Scientist: An aspartate lies amid the helices of this site, with a nanobody's CDR3 resting against it. The target is a hemerythrin HHE cation binding domain protein from Chrysiogenaceae.

Target sequence: MALIQELIHDHKELFCLLDEVRQLGVGNETGRQKLMGAKKALLAHLEKEDRHLYPKLEQASRQDPRLGKIYSSFASEMDEISRFAVAFFEHPWEEKNRLDFARDFGKLYATLRQRISREESILYREFEKLST

Starting nanobody: QVQLQESGGGLVQAGGSLRLSCAASERISSFIGMGWFRQAPGREREFLAQIRWDTDSTYYAESVKDRTTISRDNAKNTVYLEMNNLNADDTGIYFCAAKEGFGGRGPEFYRYWGQGTQVTVSS

In silico complex, binder last:
Amino acid sequence: MALIQELIHDHKELFCLLDEVRQLGVGNETGRQKLMGAKKALLAHLEKEDRHLYPKLEQASRQDPRLGKIYSSFASEMDEISRFAVAFFEHPWEEKNRLDFARDFGKLYATLRQRISREESILYREFEKLST
Amino acid sequence: QVQLQESGGGLVQAGGSLRLSCAASERISSFIGMGWFRQAPGREREFLAQIRWDTDSTYYAESVKDRTTISRDNAKNTVYLEMNNLNADDTGIYFCAAKEGFGGRGPEFYRYWGQGTQVTVSS
């Protein structure tokens, strides 16, 4: 499976897990275990991008200012999003803080959805151009 | 609040090896990744290697990948850099750094930095 196809598949798996977390909530052990599964899936996906995607985009951007602006914008945004996501997943969510969980989960979910749409329509297409 | 301390620098002969250590004041598992950078006189900091503490997944800069190893010891809360077959171009200040997020390997993505340790390669 090509890298971009793997990354798009990772996005679908992540949202399946997040949808399950939303359904289960964090007031029970099953829901909290699913939340940890979503965390692992997100971090593994982000590692794949840091290892295989961004280094090639960064290298190519040195010779292409247009690509450099795209790369820099996506990289800075991902740094911001990923720090928020890690803090969210590391919070000790339980039934007593379910309202805060719903708010922050909703924010994370929407942020990731919007980011992923831009990755698939812009960033991943730029990456695929490098192999032609 | 978080402190990183490099050690193991000094004078090394060309063709030799270096082994650097970085001790952290907090558990390494509190960070997404630990990395090593270096800075030669008059140049920008250069990414060398990164390790993800939870999977031991490693990444190396292309220029040094064939002779460099990053590793960690969670019990000692320490990250190591080993580099072989040194030459004069390897002279510089070596920095340990930690990042909490993802998005790239430039120094701007690493939030915590050690003070650096000098490595000088003699001919």
């Amino acid at each position: 499976m090509a890298l971009i196809q793997e990354l798009i598949h990772d996005h679908k798996e992540l949202f399946c897990l997040l949808d399950e977390v939303r359904q289960l909530g964090v007031g029970n052990e099953t829901g909290r275990q699913k939340l940890m599964g979503a965390k692992k899936a997100l971090l593994a996906h982000l590692e794949k991008e840091d290892r295989h995607l961004y280094p090639k985009l960064e290298q190519a951007s040195r010779q292409d200012p247009r690509l450099g602006k795209i790369y820099s914008s996506f990289a800075s945004e991902m740094d911001e999003i990923s720090r928020f996501a890690v803090a969210f997943f590391e919070h000790p969510w339980e039934e007593k803080n379910r309202l805060d969980f719903a708010r922050d989960f909703g924010k994370l979910y929407a942020t990731l959805r919007q980011r992923i749409s831009r990755e698939e329509s812009i960033l991943y297409r730029e990456f695929e151009k490098l192999s032609t | 609040q978080v402190q990183l301390q490099e050690s193991g620098g000094g004078l090394v002969q060309a063709g030799g090896s270096l082994r650097l250590s970085c001790a952290a004041s907090e558990r390494i598992s509190s960070f997404i990744g630990m990395g090593w950078f270096r800075q030669a006189p008059g140049r920008e900091r250069e990414f060398l290697a990164q390790i993800r503490w939870d999977t031991d997944s490693t990444y190396y800069a292309e220029s040094v990948k064939d002779r460099t190893t990053i590793s960690r010891d969670n019990a000692k809360n320490t990250v190591y850099l080993e580099m072989n077959n040194l030459n004069a171009d390897d002279t510089g200040i070596y920095f340990c750094a930690a990042k909490e997020g993802f998005g790239g390997r430039g120094p701007e993505f690493y939030r915590y930095w050690g003070q650096g340790t000098q490595v000088t390669v003699s001919s």

Colleague: The structures and binding effects, however plausible, are computed rather than measured. Numbering runs sequentially along each chain, not by an antibody scheme.

Scientist: What does the binder mutation K99->R do in CDR3?

Colleague: K99 has no stable contact with the target. With arginine, predicted affinity rises, and this becomes the reference, the best design so far, on which each step builds. R99 forms a salt bridge with that aspartate, target D50, which also gains a hydrogen bond from the binder's G104 backbone. The broader guanidinium probably reaches the carboxylate more easily.

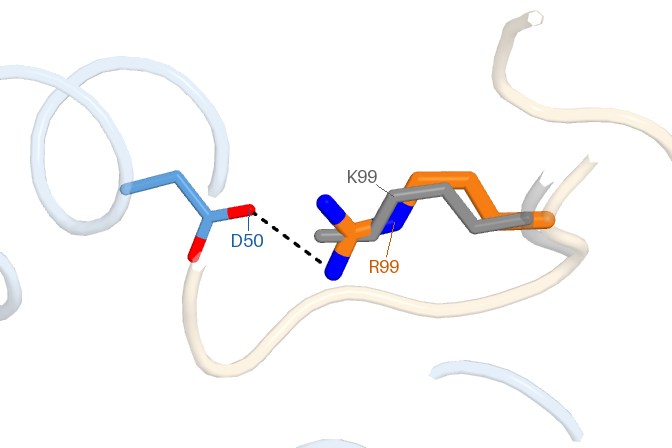
K99->R beside target D50, with the old side chain gray, the new one orange and target residues blue. Here and below, any dashes link polar atoms that lie close in one sampled model; the discussion ignores those that don't recur across predictions.

Scientist: And F102->L, in the same loop?

Colleague: F102 lies against target L43, L46, E47, D50 and S82, while its backbone hydrogen-bonds to D79 and S82. The mutant ranks worse. Leucine keeps those bonds but packs only against L46, suggesting it is too small for this patch.

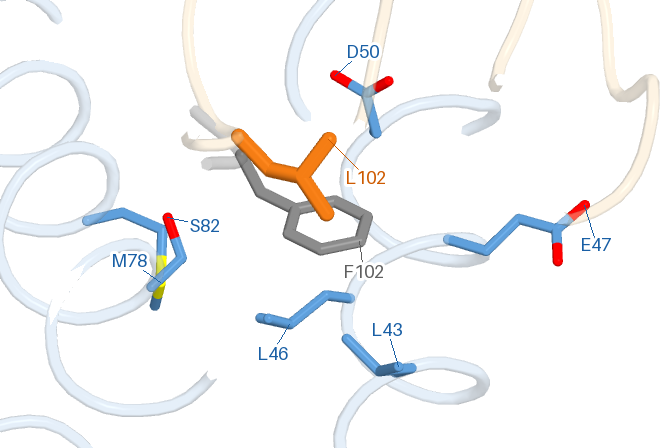
F102->L among target L43, L46, E47, D50 and S82.

Scientist: What about D54->N in CDR2?

Colleague: D54 just grazes target L43. Predicted affinity holds about level, so the reference stays. N54 finds no lasting partner. Binder F31 gains packing while R99 loses its salt bridge, changes that may offset each other.

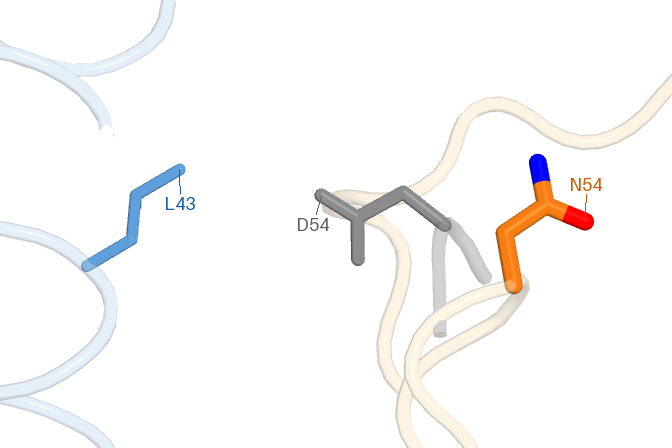
D54->N near target L43.

Scientist: How does R99->S fare?

Colleague: R99 pairs with target D50. Predicted affinity falls sharply. No reliable bound arrangement emerges, so we can only infer that serine lacks the necessary length and positive charge.

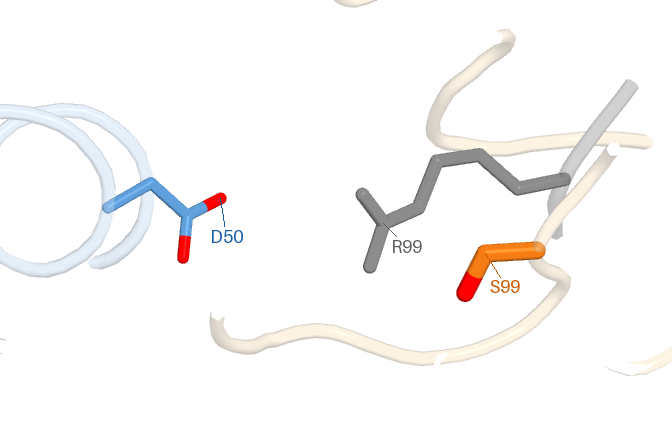
R99->S beside target D50.

Scientist: And T58->I in CDR2?

Colleague: T58 hydrogen-bonds through its backbone to target R51. This step ranks about the same and is not kept. Isoleucine only brushes R51, and binder R52 and S57 lose their bonds to target E47, but new packing by binder F31 may compensate.

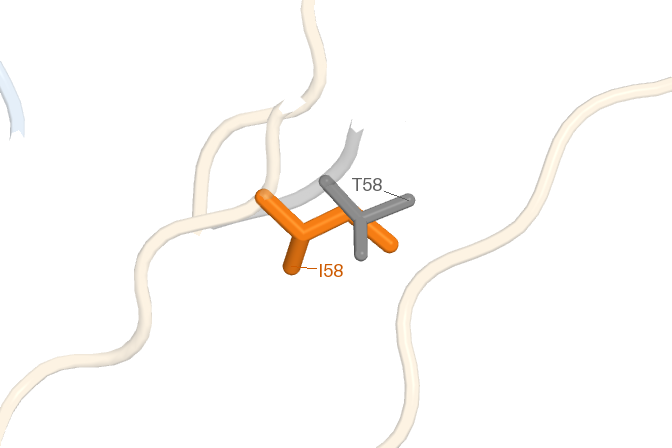
T58->I, with no target residue close enough to draw.

Scientist: What happens with F102->V?

Colleague: The ring covers the patch around target L46, D50 and S82. With valine, predicted affinity falls. As with leucine, the backbone bonds survive but packing shrinks to L46, so a small aliphatic group seems a poor substitute for a broad ring.

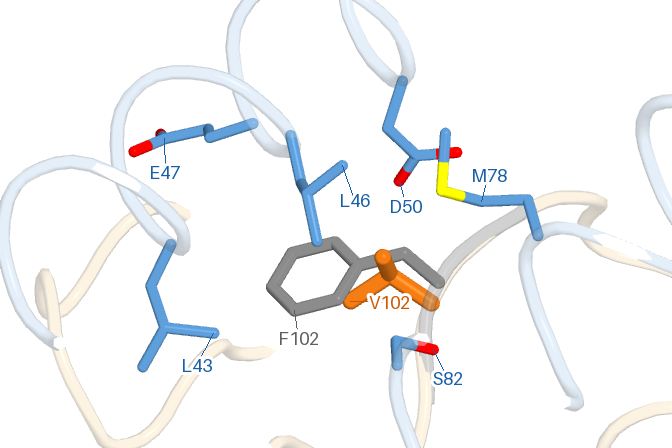
F102->V among target L43, L46, E47, D50 and S82.

Scientist: And next door, G103->E?

Colleague: G103 makes a backbone hydrogen bond to target D50. The design ranks far worse. The binder shifts, and the glutamate lies against target Y54, A75 and M78, near the negative E49. Both crowding and charge repulsion could contribute.

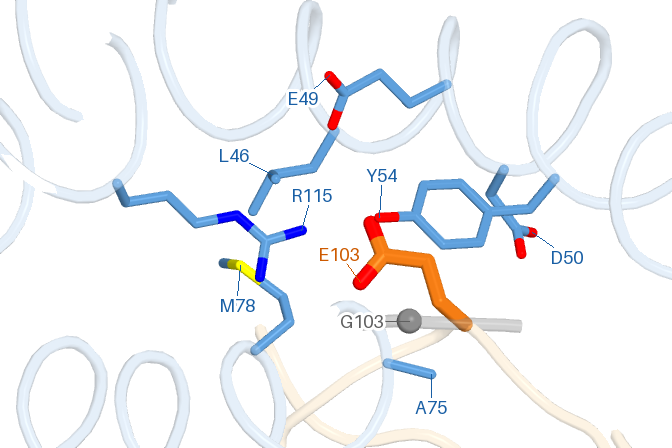
G103->E with target E49, D50, Y54, A75 and M78.

Scientist: What does G101->I do?

Colleague: This CDR3 glycine skims target D79, S82 and R83. Predicted affinity falls steeply. Isoleucine meets target L46 in a shifted pose, and binder F102 loses its contact with target L43 and E47. The added bulk probably displaces the neighboring ring.

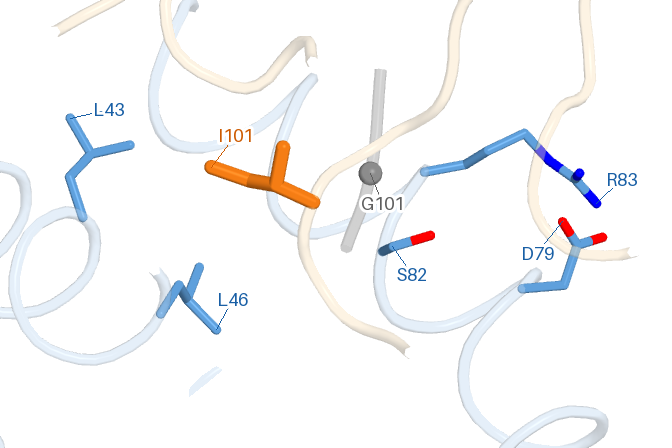
G101->I with target L43, L46, D79, S82 and R83.

Scientist: And R52->Y in CDR2?

Colleague: R52 rests against target E47 and forms a salt bridge with it. Tyrosine ranks better and joins R99 in the reference. Its ring spans target E47, D50 and R51, and it hydrogen-bonds to D50. Binder T55 now bonds to target E47, and binder R105 forms a salt bridge with target D50. This wider network apparently outweighs the lost charge pair.

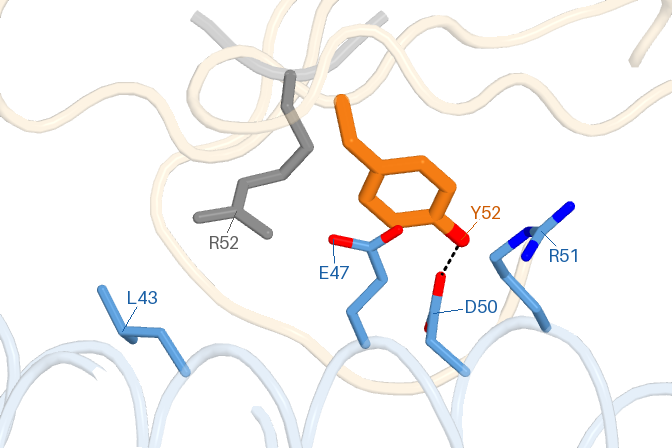
R52->Y with target L43, E47, D50 and R51.

Scientist: What about I32->V in CDR1, together with T58->I and F102->Y?

Colleague: I32 lightly touches target V86, T58 bonds to target R51, and F102 covers the patch around target L46. Together they rank worse. V32 still grazes V86, I58 loses the backbone bond, and Y102 keeps the ring's contacts while adding target L43. Binder S29 also loses a hydrogen bond to target E90. T58->I was neutral on the earlier reference, but the contacts don't identify a cause here.

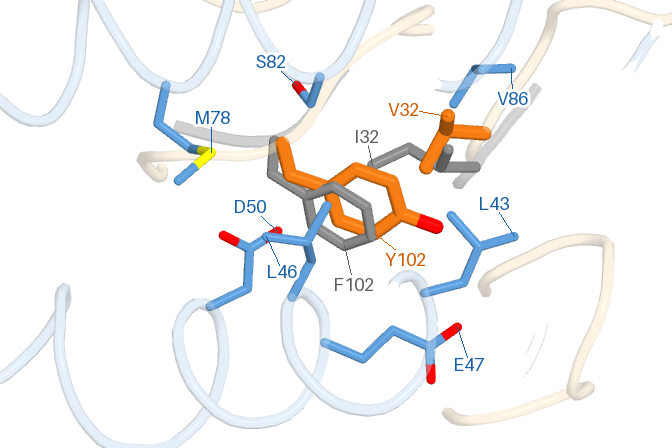
F102->Y and I32->V with target L43, L46, D50, S82 and V86.

Scientist: How about G104->I in CDR3?

Colleague: G104 has only a glancing contact with target Y71. Predicted affinity falls a long way. Isoleucine settles against target A75 and S76, while binder F109 loses its hold on A75, so the side chains may compete for space.

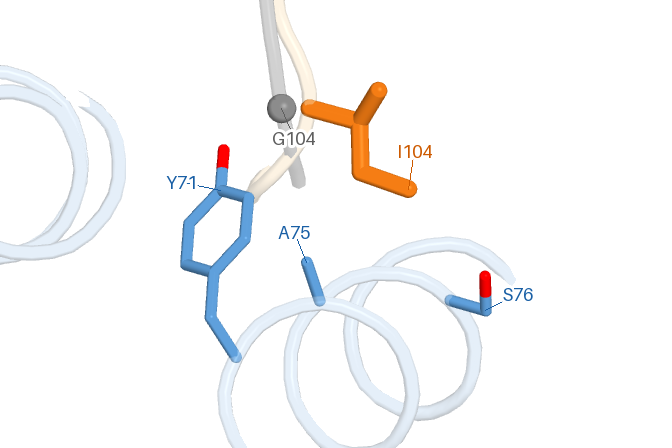
G104->I with target Y71, A75 and S76.

Scientist: And F109->T?

Colleague: This CDR3 ring leans on target A75 and D79. Threonine ranks worse. It scarcely reaches D79, and binder Y52 loses some packing too. The short side chain probably cannot cover that helix surface.

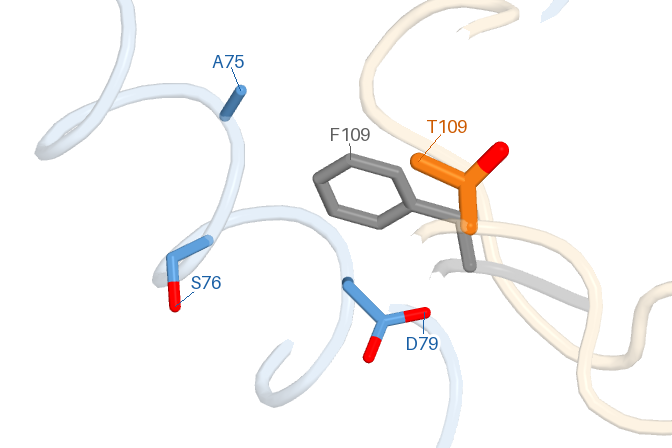
F109->T with target A75, S76 and D79.

Scientist: What does G104->E give?

Colleague: Again, the glycine just brushes target Y71. Predicted affinity falls, though less than with isoleucine. Glutamate contacts target A75, and binder F109 again loses that contact. With such different side chains doing this, lack of room is the likely explanation.

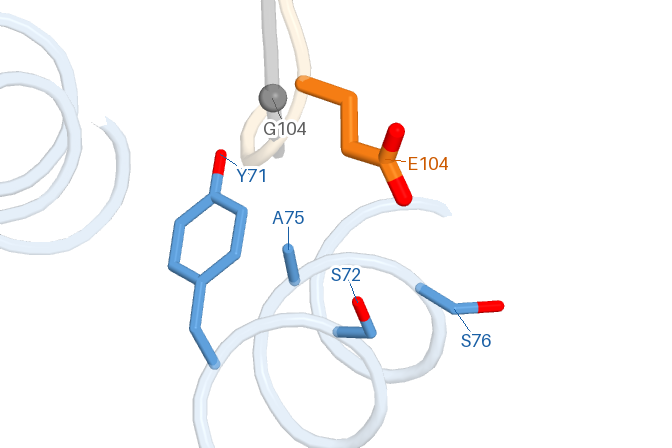
G104->E with target Y71, S72, A75 and S76.

Scientist: Suppose CDR2 takes Y52->F, D54->E and S57->L together?

Colleague: Y52 hydrogen-bonds to target D50, D54 grazes target L43, and S57 bonds to target E47. This step ranks far worse. F52 keeps the ring's packing, E54 remains peripheral, and L57 only skims target E47 and R51. Losing the hydroxyls that bond to the target's carboxylates is a plausible cause, though no single mutation can be blamed.

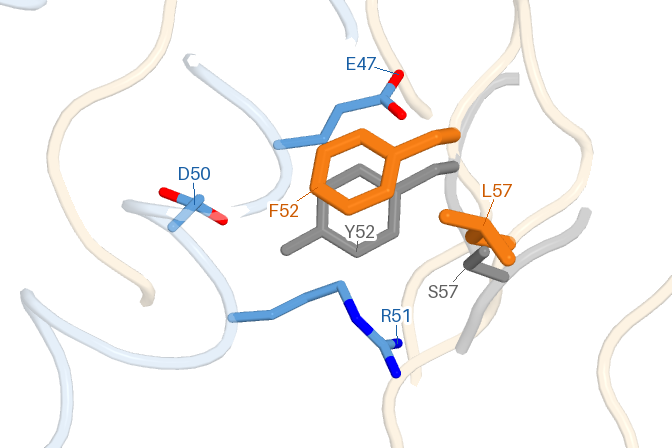
Y52->F and S57->L with target E47, D50 and R51.

Scientist: And Y59->L in CDR2, with G103->K and F109->S?

Colleague: Y59 rests on target R51 and P55, G103 lightly touches target D50, Y54, A75 and M78, and F109 covers target A75 and D79. Predicted affinity falls heavily. L59 keeps only R51, S109 loses steady contact, and K103 lies against A75 and D79. Binder F102 also loses its backbone bond to D79. Lost rings and a disturbed loop may both matter, but their effects cannot be separated.

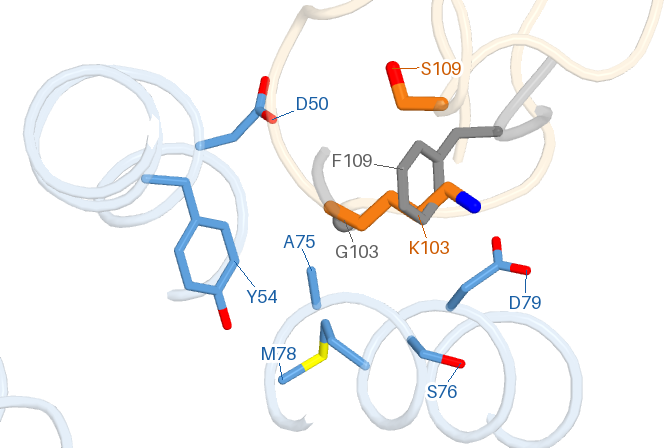
G103->K and F109->S with target D50, Y54, A75, M78 and D79.

Scientist: What about S57->N in CDR2, with E100->N and R105->F in CDR3?

Colleague: S57 bonds to target E47, E100 lies against target R83, and R105 holds target D50 through packing, a salt bridge and a bond to its backbone. Predicted affinity rises, and all three enter the reference. N57 keeps the hydrogen bond and adds packing against target E47 and R51. N100 stays on R83, while F105 spans target D50 and P55. Broader packing may repay the lost salt bridge, but the credit belongs to the set.

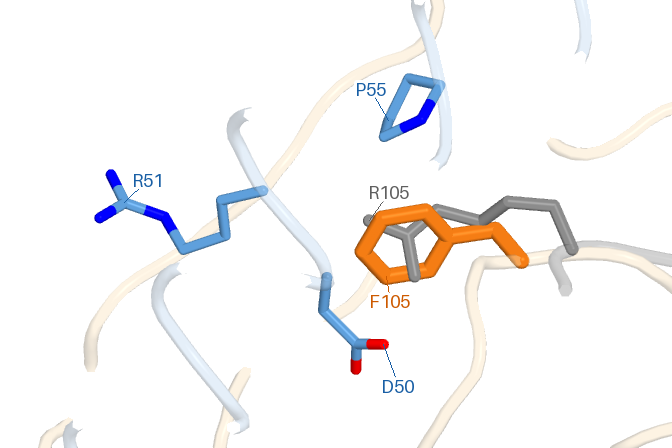
R105->F with target D50, R51 and P55.

Scientist: Which design is best overall?

Colleague: The one carrying R52->Y, S57->N, K99->R, E100->N and R105->F. It ranks far better than the start, and its interface is predicted with confidence.

Final sequence: QVQLQESGGGLVQAGGSLRLSCAASERISSFIGMGWFRQAPGREREFLAQIYWDTDNTYYAESVKDRTTISRDNAKNTVYLEMNNLNADDTGIYFCAARNGFGGFGPEFYRYWGQGTQVTVSS

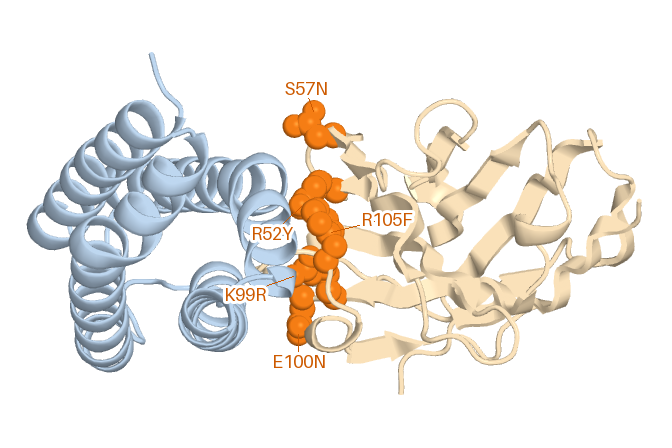
The final complex, with the target pale blue, the binder pale orange and side chains that differ from the start as orange spheres.

Scientist: So what does this target want from a binder?

Colleague: The predictions favor surrounding target D50 with varied partners from the binder: arginine at 99 for charge pairing, tyrosine at 52 for packing and hydrogen bonding, and the backbone at 103 and 104. They favor phenylalanine at binder 102, over target L46 and S82, and at 109, over target A75 and D79. The best design also offers polar T55 and N57 to target E47, and aromatic Y59 and F105 to target P55, though their individual contributions are less certain.

The predictions argue against shrinking the binder's rings at 102 or 109, putting serine at 99, or stripping CDR2 of its hydrogen-bonding groups. They also favor keeping glycine at 101, 103 and 104, where the loop seems to lie too close to the helices to accept bulky side chains.